# Editing a minibinder against a winged helix protein

Target, a winged helix DNA-binding domain-containing protein from Streptosporangiaceae: MSRKPSLAQRAVLERCRDEQVWYDYLHPRRSGVGARTFDALFDAGWIAYGGERGSSRLLVLTEAGRAVLDAEDAS

Starting binder, 88 residues: SDEELDRAQEPMLARLRELLAEFERADAAGEDPSDELVRSFVRLLVENADLVGPSVAPGLADLGKKFKSAKIREAIRRGLREARRAAQ

The two are predicted to dock like this:
Amino acid sequence: MSRKPSLAQRAVLERCRDEQVWYDYLHPRRSGVGARTFDALFDAGWIAYGGERGSSRLLVLTEAGRAVLDAEDAS
Amino acid sequence: SDEELDRAQEPMLARLRELLAEFERADAAGEDPSDELVRSFVRLLVENADLVGPSVAPGLADLGKKFKSAKIREAIRRGLREARRAAQ
């Protein structure tokens, strides 16, 4: 089953590709990533946690997340 | 919507930060938390189980591993386990 990211989801994936996106799970408002969008991306397996700094985690693209972006760019 | 979920999570996260600060204070002092503090922590997660998803749970689990107190580590593991069970 093929999944396409929503507009909000794609925007976050592109941010993760193009810059470092730090997600603070105790203060998520500062992260610029809504919790529903985060949950969907994480459940899809498109993002994962990378490095950490206190309650902040670096959001990184998984191989699947990069593949989804590549597929969207090719269409 | 993101706005609705973010707004619903805010009171829980505010209380969670307070309880985690209490855990941190006890751990820095080389002390275990009281049983009452542990109960409050577990109850917070269970009562808000529908708000303890991927945006919160994995980070909290990882944070729990960094406490020196075994009682704190167990409280966090148990709170997350009980919340997951309650969300079913």

The site on the target combines a stretch from Tyr23 to Arg29, a mostly helical patch from Gly34 to Asp43, and strand residues Tyr49, Glu52 and Arg57. The binder meets it with helices 1 and 3. All structures and binding changes here are computed predictions, not experimental observations.

## Round 1

Problem: In binder helix 1, what do p.Leu5Tyr and p.Leu13Tyr do together?

Solution: They are predicted to boost binding, and both enter the working design. Tyr5 keeps leucine's contact with target Arg36 but leaves Ala35, while Tyr13 still rests on target Pro28. Nearby salt bridges rearrange too, so neither edit can take sole credit.

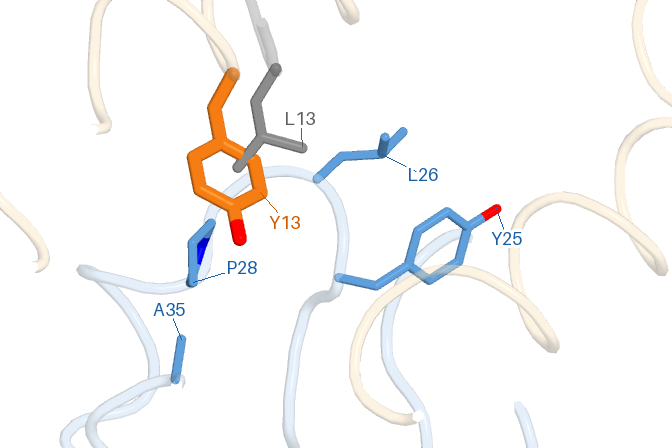
Close-up of p.Leu13Tyr with target Tyr25, Leu26, Pro28 and Ala35 (old side chain gray, new orange, target blue). Only one of the repeated predictions is pictured each time, with dashes for its possible hydrogen bonds; some don't hold up in repeat predictions, and the text doesn't count them.

## Round 2

Problem: How does p.Arg7Leu in helix 1 fare alongside p.Gly59Trp in helix 3?

Solution: The pair is far less likely to bind, by the model, and is dropped. Binder Arg7 lay near the like-charged target Arg29, and Gly59 made a backbone hydrogen bond to target Tyr25. No reliable bound arrangement emerges, so crowding by tryptophan is only a guess.

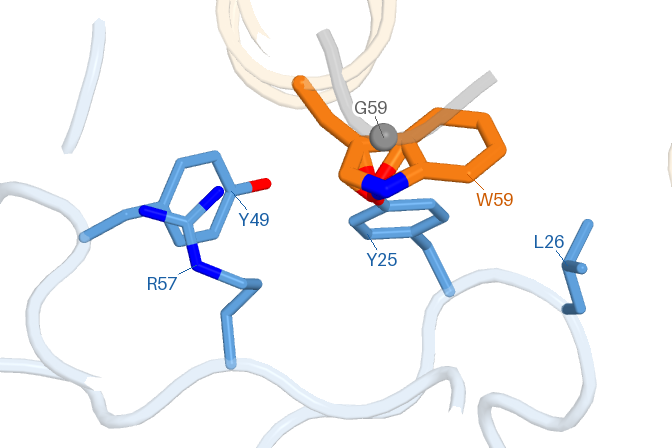
Close-up of p.Gly59Trp with target Tyr25, Leu26, Tyr49 and Arg57.

## Round 3

Problem: What follows from enlarging the ring with p.Tyr5Trp?

Solution: Predicted binding is about the same, so Tyr5 stays. Either ring lies against target Arg36, suggesting that extra aromatic surface adds little.

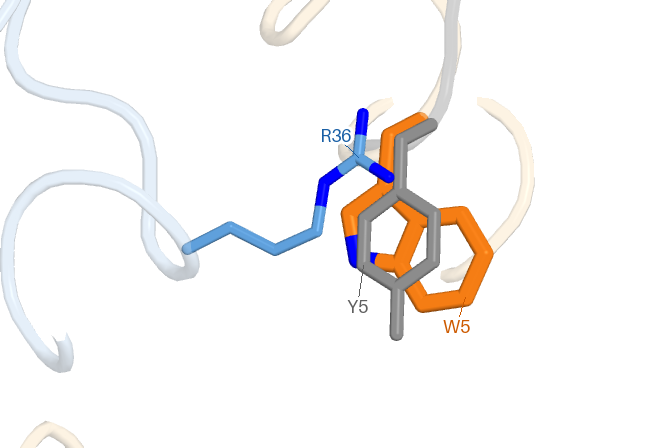
Close-up of p.Tyr5Trp with target Arg36.

## Round 4

Problem: What does p.Pro58Leu do in helix 3?

Solution: It is expected to enhance affinity and joins the working design. Proline touched only target Tyr49, whereas leucine also reaches Phe42. Its branched, nonpolar side chain probably covers this aromatic patch more fully.

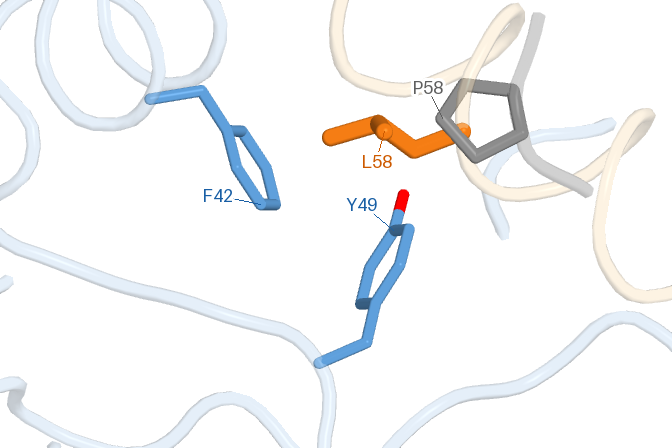
Close-up of p.Pro58Leu with target Phe42 and Tyr49.

## Round 5

Problem: How does p.Gly53Arg, in the loop before helix 3, affect binding?

Solution: It is predicted to weaken binding greatly and is discarded. Glycine only grazed target Asp39. Arginine forms a salt bridge with it, but binder Pro54 loses its packing there and Ser55 its backbone hydrogen bond. The new charge pair seems to cost the neighbors their fit.

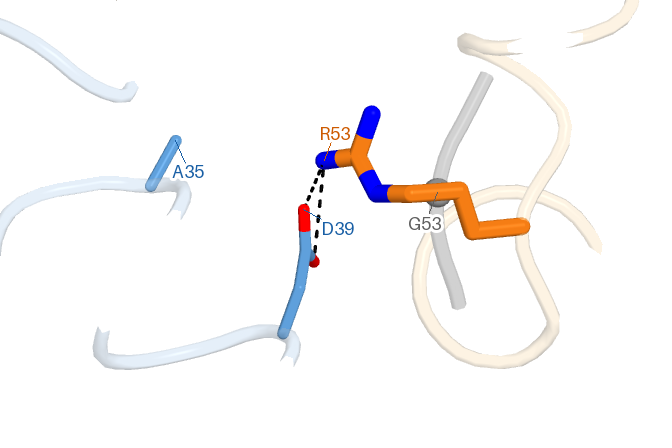
Close-up of p.Gly53Arg with target Ala35 and Asp39.

## Round 6

Problem: What comes of lengthening an acid in helix 1 with p.Asp6Glu?

Solution: The variant is predicted to bind worse, so Asp6 remains. Both acids hydrogen-bond to the backbone of target Ala35, and glutamate turns simple contact with target Arg29 into a salt bridge. These contacts do not explain the decline.

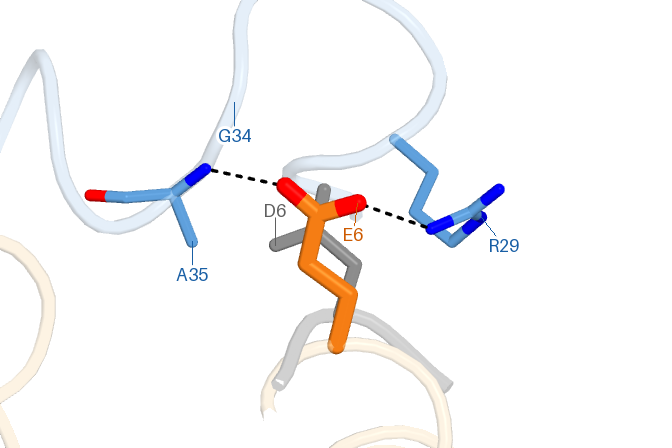
Close-up of p.Asp6Glu with target Arg29, Gly34 and Ala35.

## Round 7

Problem: What if p.Asp2Glu accompanies p.Asp6Glu?

Solution: Together they are expected to reduce affinity, and neither is kept. Position 2 trades its salt bridge with target Arg36 for packing and backbone hydrogen bonds along target Gly34 to Arg36. Glu6 holds target Ala35 but leaves Arg29. Since p.Asp6Glu is unfavorable alone, Glu2's share is unclear.

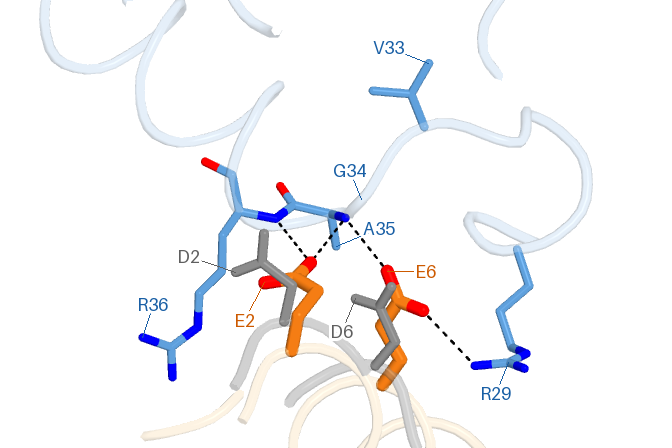
Close-up of p.Asp6Glu and p.Asp2Glu with target Arg29, Val33, Gly34, Ala35 and Arg36.

## Round 8

Problem: What does the polar edit p.Leu58Gln do?

Solution: It is predicted to diminish binding, and Leu58 stays. Glutamine touches the same target rings, Phe42 and Tyr49, but its amide probably suits them less than a hydrocarbon does.

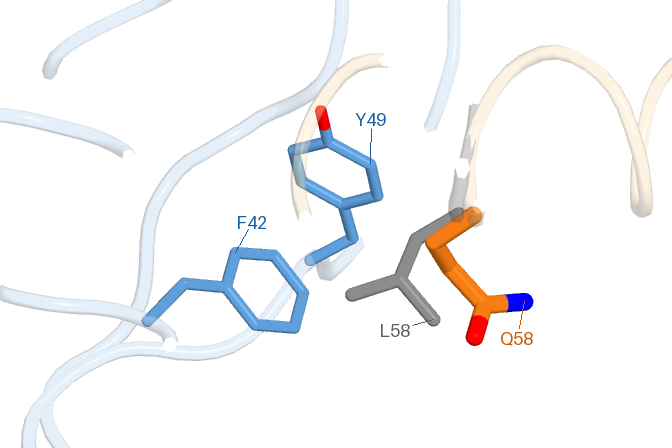
Close-up of p.Leu58Gln with target Phe42 and Tyr49.

## Round 9

Problem: How do p.Gln9Asp in helix 1 and p.Leu60Ala in helix 3 fare together?

Solution: Predicted binding is much worse, and both are dropped. Gln9 brushed target Pro28 and Ala35, and Leu60 brushed target Tyr25 and Leu26; neither replacement holds a stable contact. Binder Ser55 also shifts, losing target Phe42 and its backbone bond to Tyr49. Lightly touching residues may support the fit, though the two effects cannot be separated.

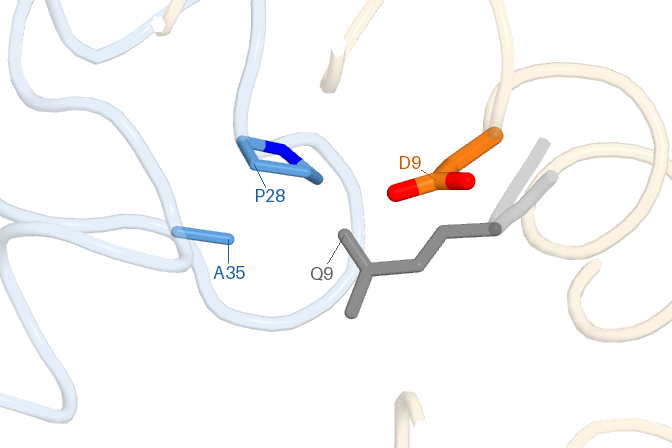
Close-up of p.Gln9Asp with target Pro28 and Ala35.

## Round 10

Problem: What happens when p.Tyr13Leu restores the starting residue?

Solution: The edit is predicted to strengthen binding and enters the working design. Tyrosine touched target Leu26 and Pro28, while leucine touches only Pro28, perhaps fitting more comfortably. This suggests that Tyr5 drove the gain in round 1, although position 58 has changed since.

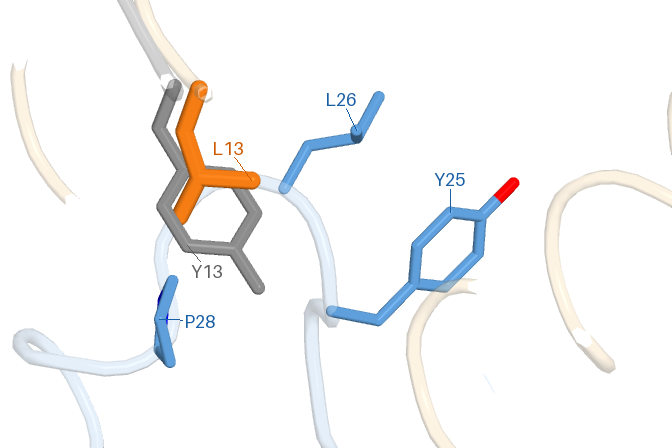
Close-up of p.Tyr13Leu with target Tyr25, Leu26 and Pro28.

## Round 11

Problem: What is the effect of p.Ser55Asn in helix 3?

Solution: This variant is less likely to bind, by the model, so Ser55 stays. Asparagine retains backbone hydrogen bonds to target Asp39 and Tyr49 and packing against Phe42. It swaps serine's side-chain bond to target Asp39 for one to Tyr23, apparently a poor exchange.

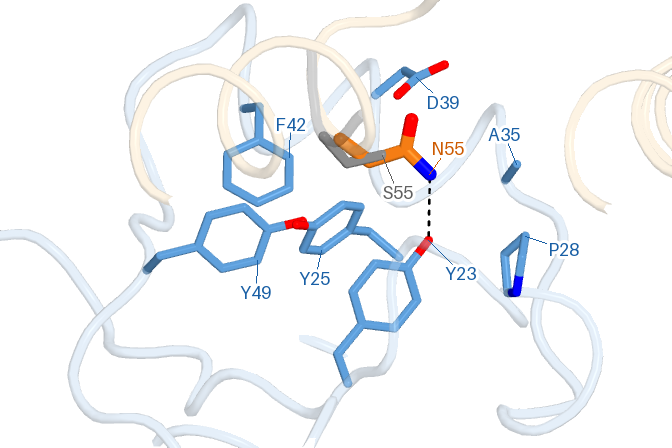
Close-up of p.Ser55Asn with target Tyr23, Tyr25, Pro28, Ala35, Asp39, Phe42 and Tyr49.

## Round 12

Problem: And p.Ser55Leu at the same position?

Solution: Expected affinity hardly moves, and serine is retained. Leucine also keeps the backbone bonds and forfeits the side-chain bond, but nestles among target Tyr23, Phe38, Phe42 and Tyr49. That nonpolar packing may repay the loss in a way asparagine cannot.

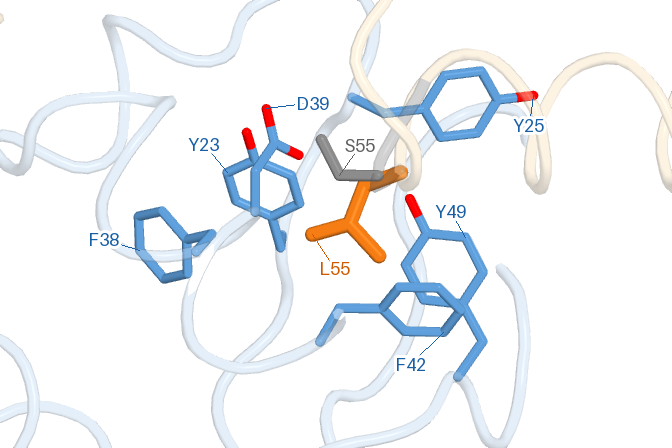
Close-up of p.Ser55Leu with target Tyr23, Tyr25, Phe38, Asp39, Phe42 and Tyr49.

## Round 13

Problem: What does removing a helix 1 side chain with p.Glu10Gly do?

Solution: It leaves predicted binding essentially unchanged and is not adopted. Glutamate's packing and salt bridge with target Arg29 vanish, so this charge pair appears dispensable.

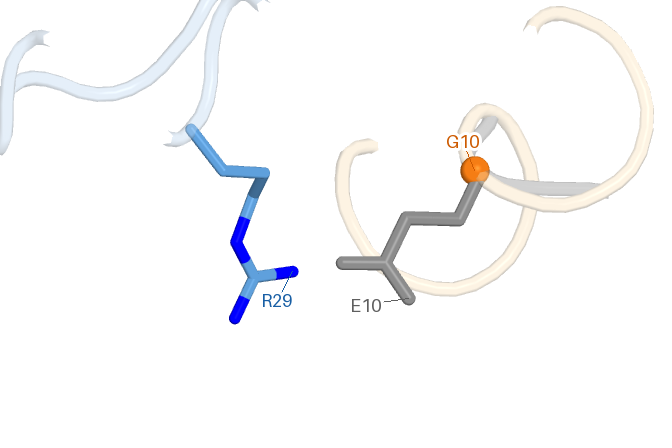
Close-up of p.Glu10Gly with target Arg29.

## Round 14

Problem: How does p.Gly59Leu fare?

Solution: It is predicted to diminish binding sharply, so Gly59 remains. Leucine presses against target Tyr25, Tyr49 and Arg57, but glycine's backbone bond to Tyr25 disappears, and binder Leu16 and Arg17 lose packing on target Leu26 and His27. A bulky side chain probably blocks close approach, consistent with round 2.

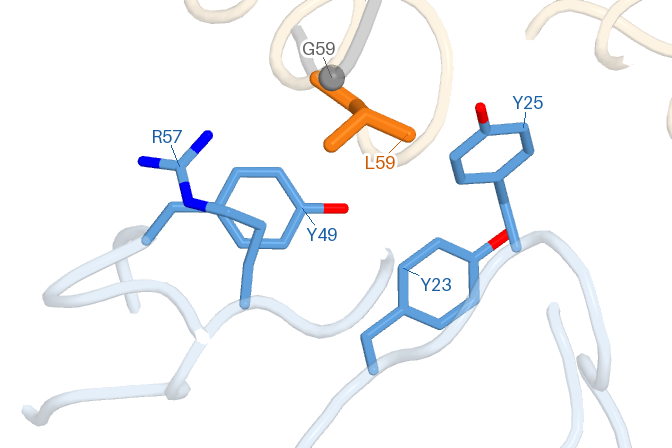
Close-up of p.Gly59Leu with target Tyr23, Tyr25, Tyr49 and Arg57.

## Round 15

Problem: What follows from neutralizing a helix 1 charge with p.Glu3Asn?

Solution: The model finds binding about as likely as before, and Glu3 stays. Its salt bridge to target Arg29 is lost with nothing in its place; binder Glu10 may be partner enough for that arginine.

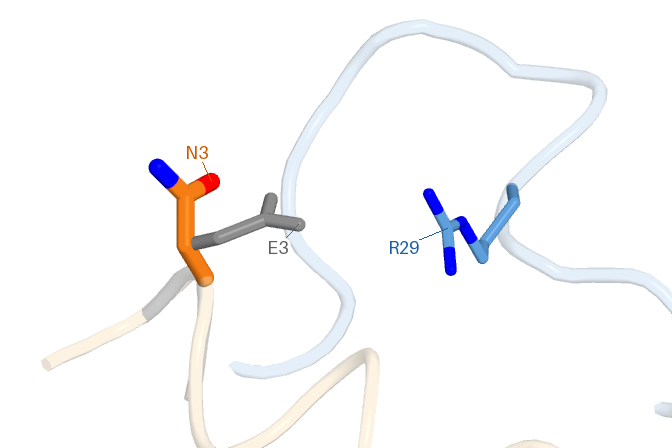
Close-up of p.Glu3Asn with target Arg29.

## Round 16

Problem: What does p.Pro54Asn do at the start of helix 3?

Solution: Predicted affinity holds roughly level, so Pro54 is kept. Proline's packing against target Asp39 and Phe42 gives way to a hydrogen bond with Asp43, seemingly an even trade.

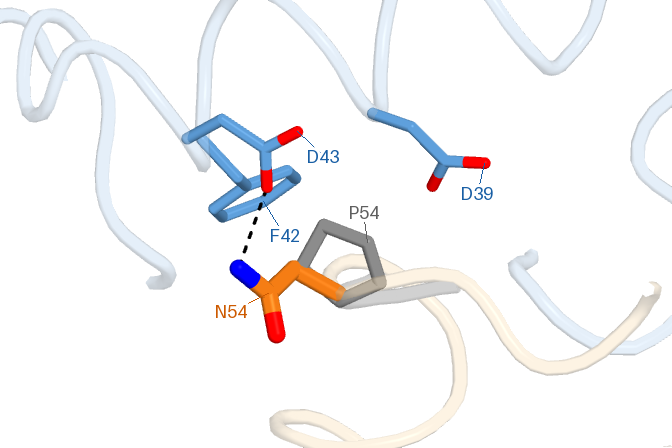
Close-up of p.Pro54Asn with target Asp39, Phe42 and Asp43.

## Round 17

Problem: What does adding a methyl group with p.Gly53Ala do?

Solution: It is expected to reduce affinity severely and is discarded. Alanine, like glycine, only skims target Asp39, yet binder Pro54 and Ser55 both lose target Phe42, and Ser55 loses its side-chain bond to Asp39. With arginine also unfavorable, the loop probably needs glycine's small size or backbone freedom.

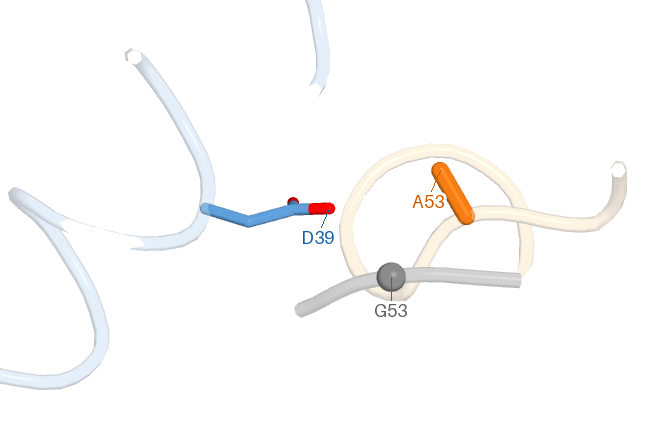
Close-up of p.Gly53Ala with target Asp39.

## What this target wants from a binder

The best design overall is the working design from round 10: SDEEYDRAQEPMLARLRELLAEFERADAAGEDPSDELVRSFVRLLVENADLVGPSVALGLADLGKKFKSAKIREAIRRGLREARRAAQ

It differs from the start by p.Leu5Tyr and p.Pro58Leu and is predicted to bind far better, with a confidently modelled interface.

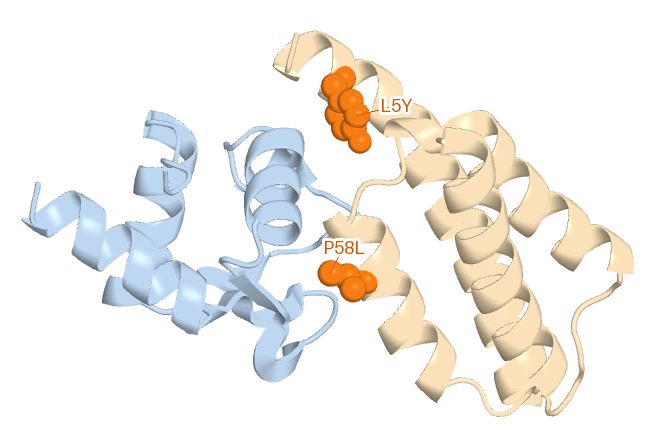
The whole final complex, target pale blue and binder pale orange, with side chains that differ from the start as orange spheres.

In binder helix 3, the predictions favor nonpolar leucine at 58 against target Phe42 and Tyr49, and glycine at 59 and at loop position 53. Position 55 accepts serine bonding to target Asp39 or leucine filling the aromatic patch, while 54 takes proline or asparagine.

In helix 1, they favor an aromatic ring at 5 against target Arg36, aspartate at 6 by target Ala35, and leucine at 13 on target Pro28. Binder Leu16, Arg17 and Leu20 hold the target's Leu26–His27 loop, and in helix 3 Asp62 and Lys66 pair with target Arg57 and Glu52, though none of these was varied. Either acid at 3 or 10 appears dispensable alone.

The predictions argue against side chains at 53 or 59, amides at 55 or 58, glutamate at 6, and combining aspartate at 9 with alanine at 60. Above all, they disfavor new contacts that disturb the close fit of helix 3.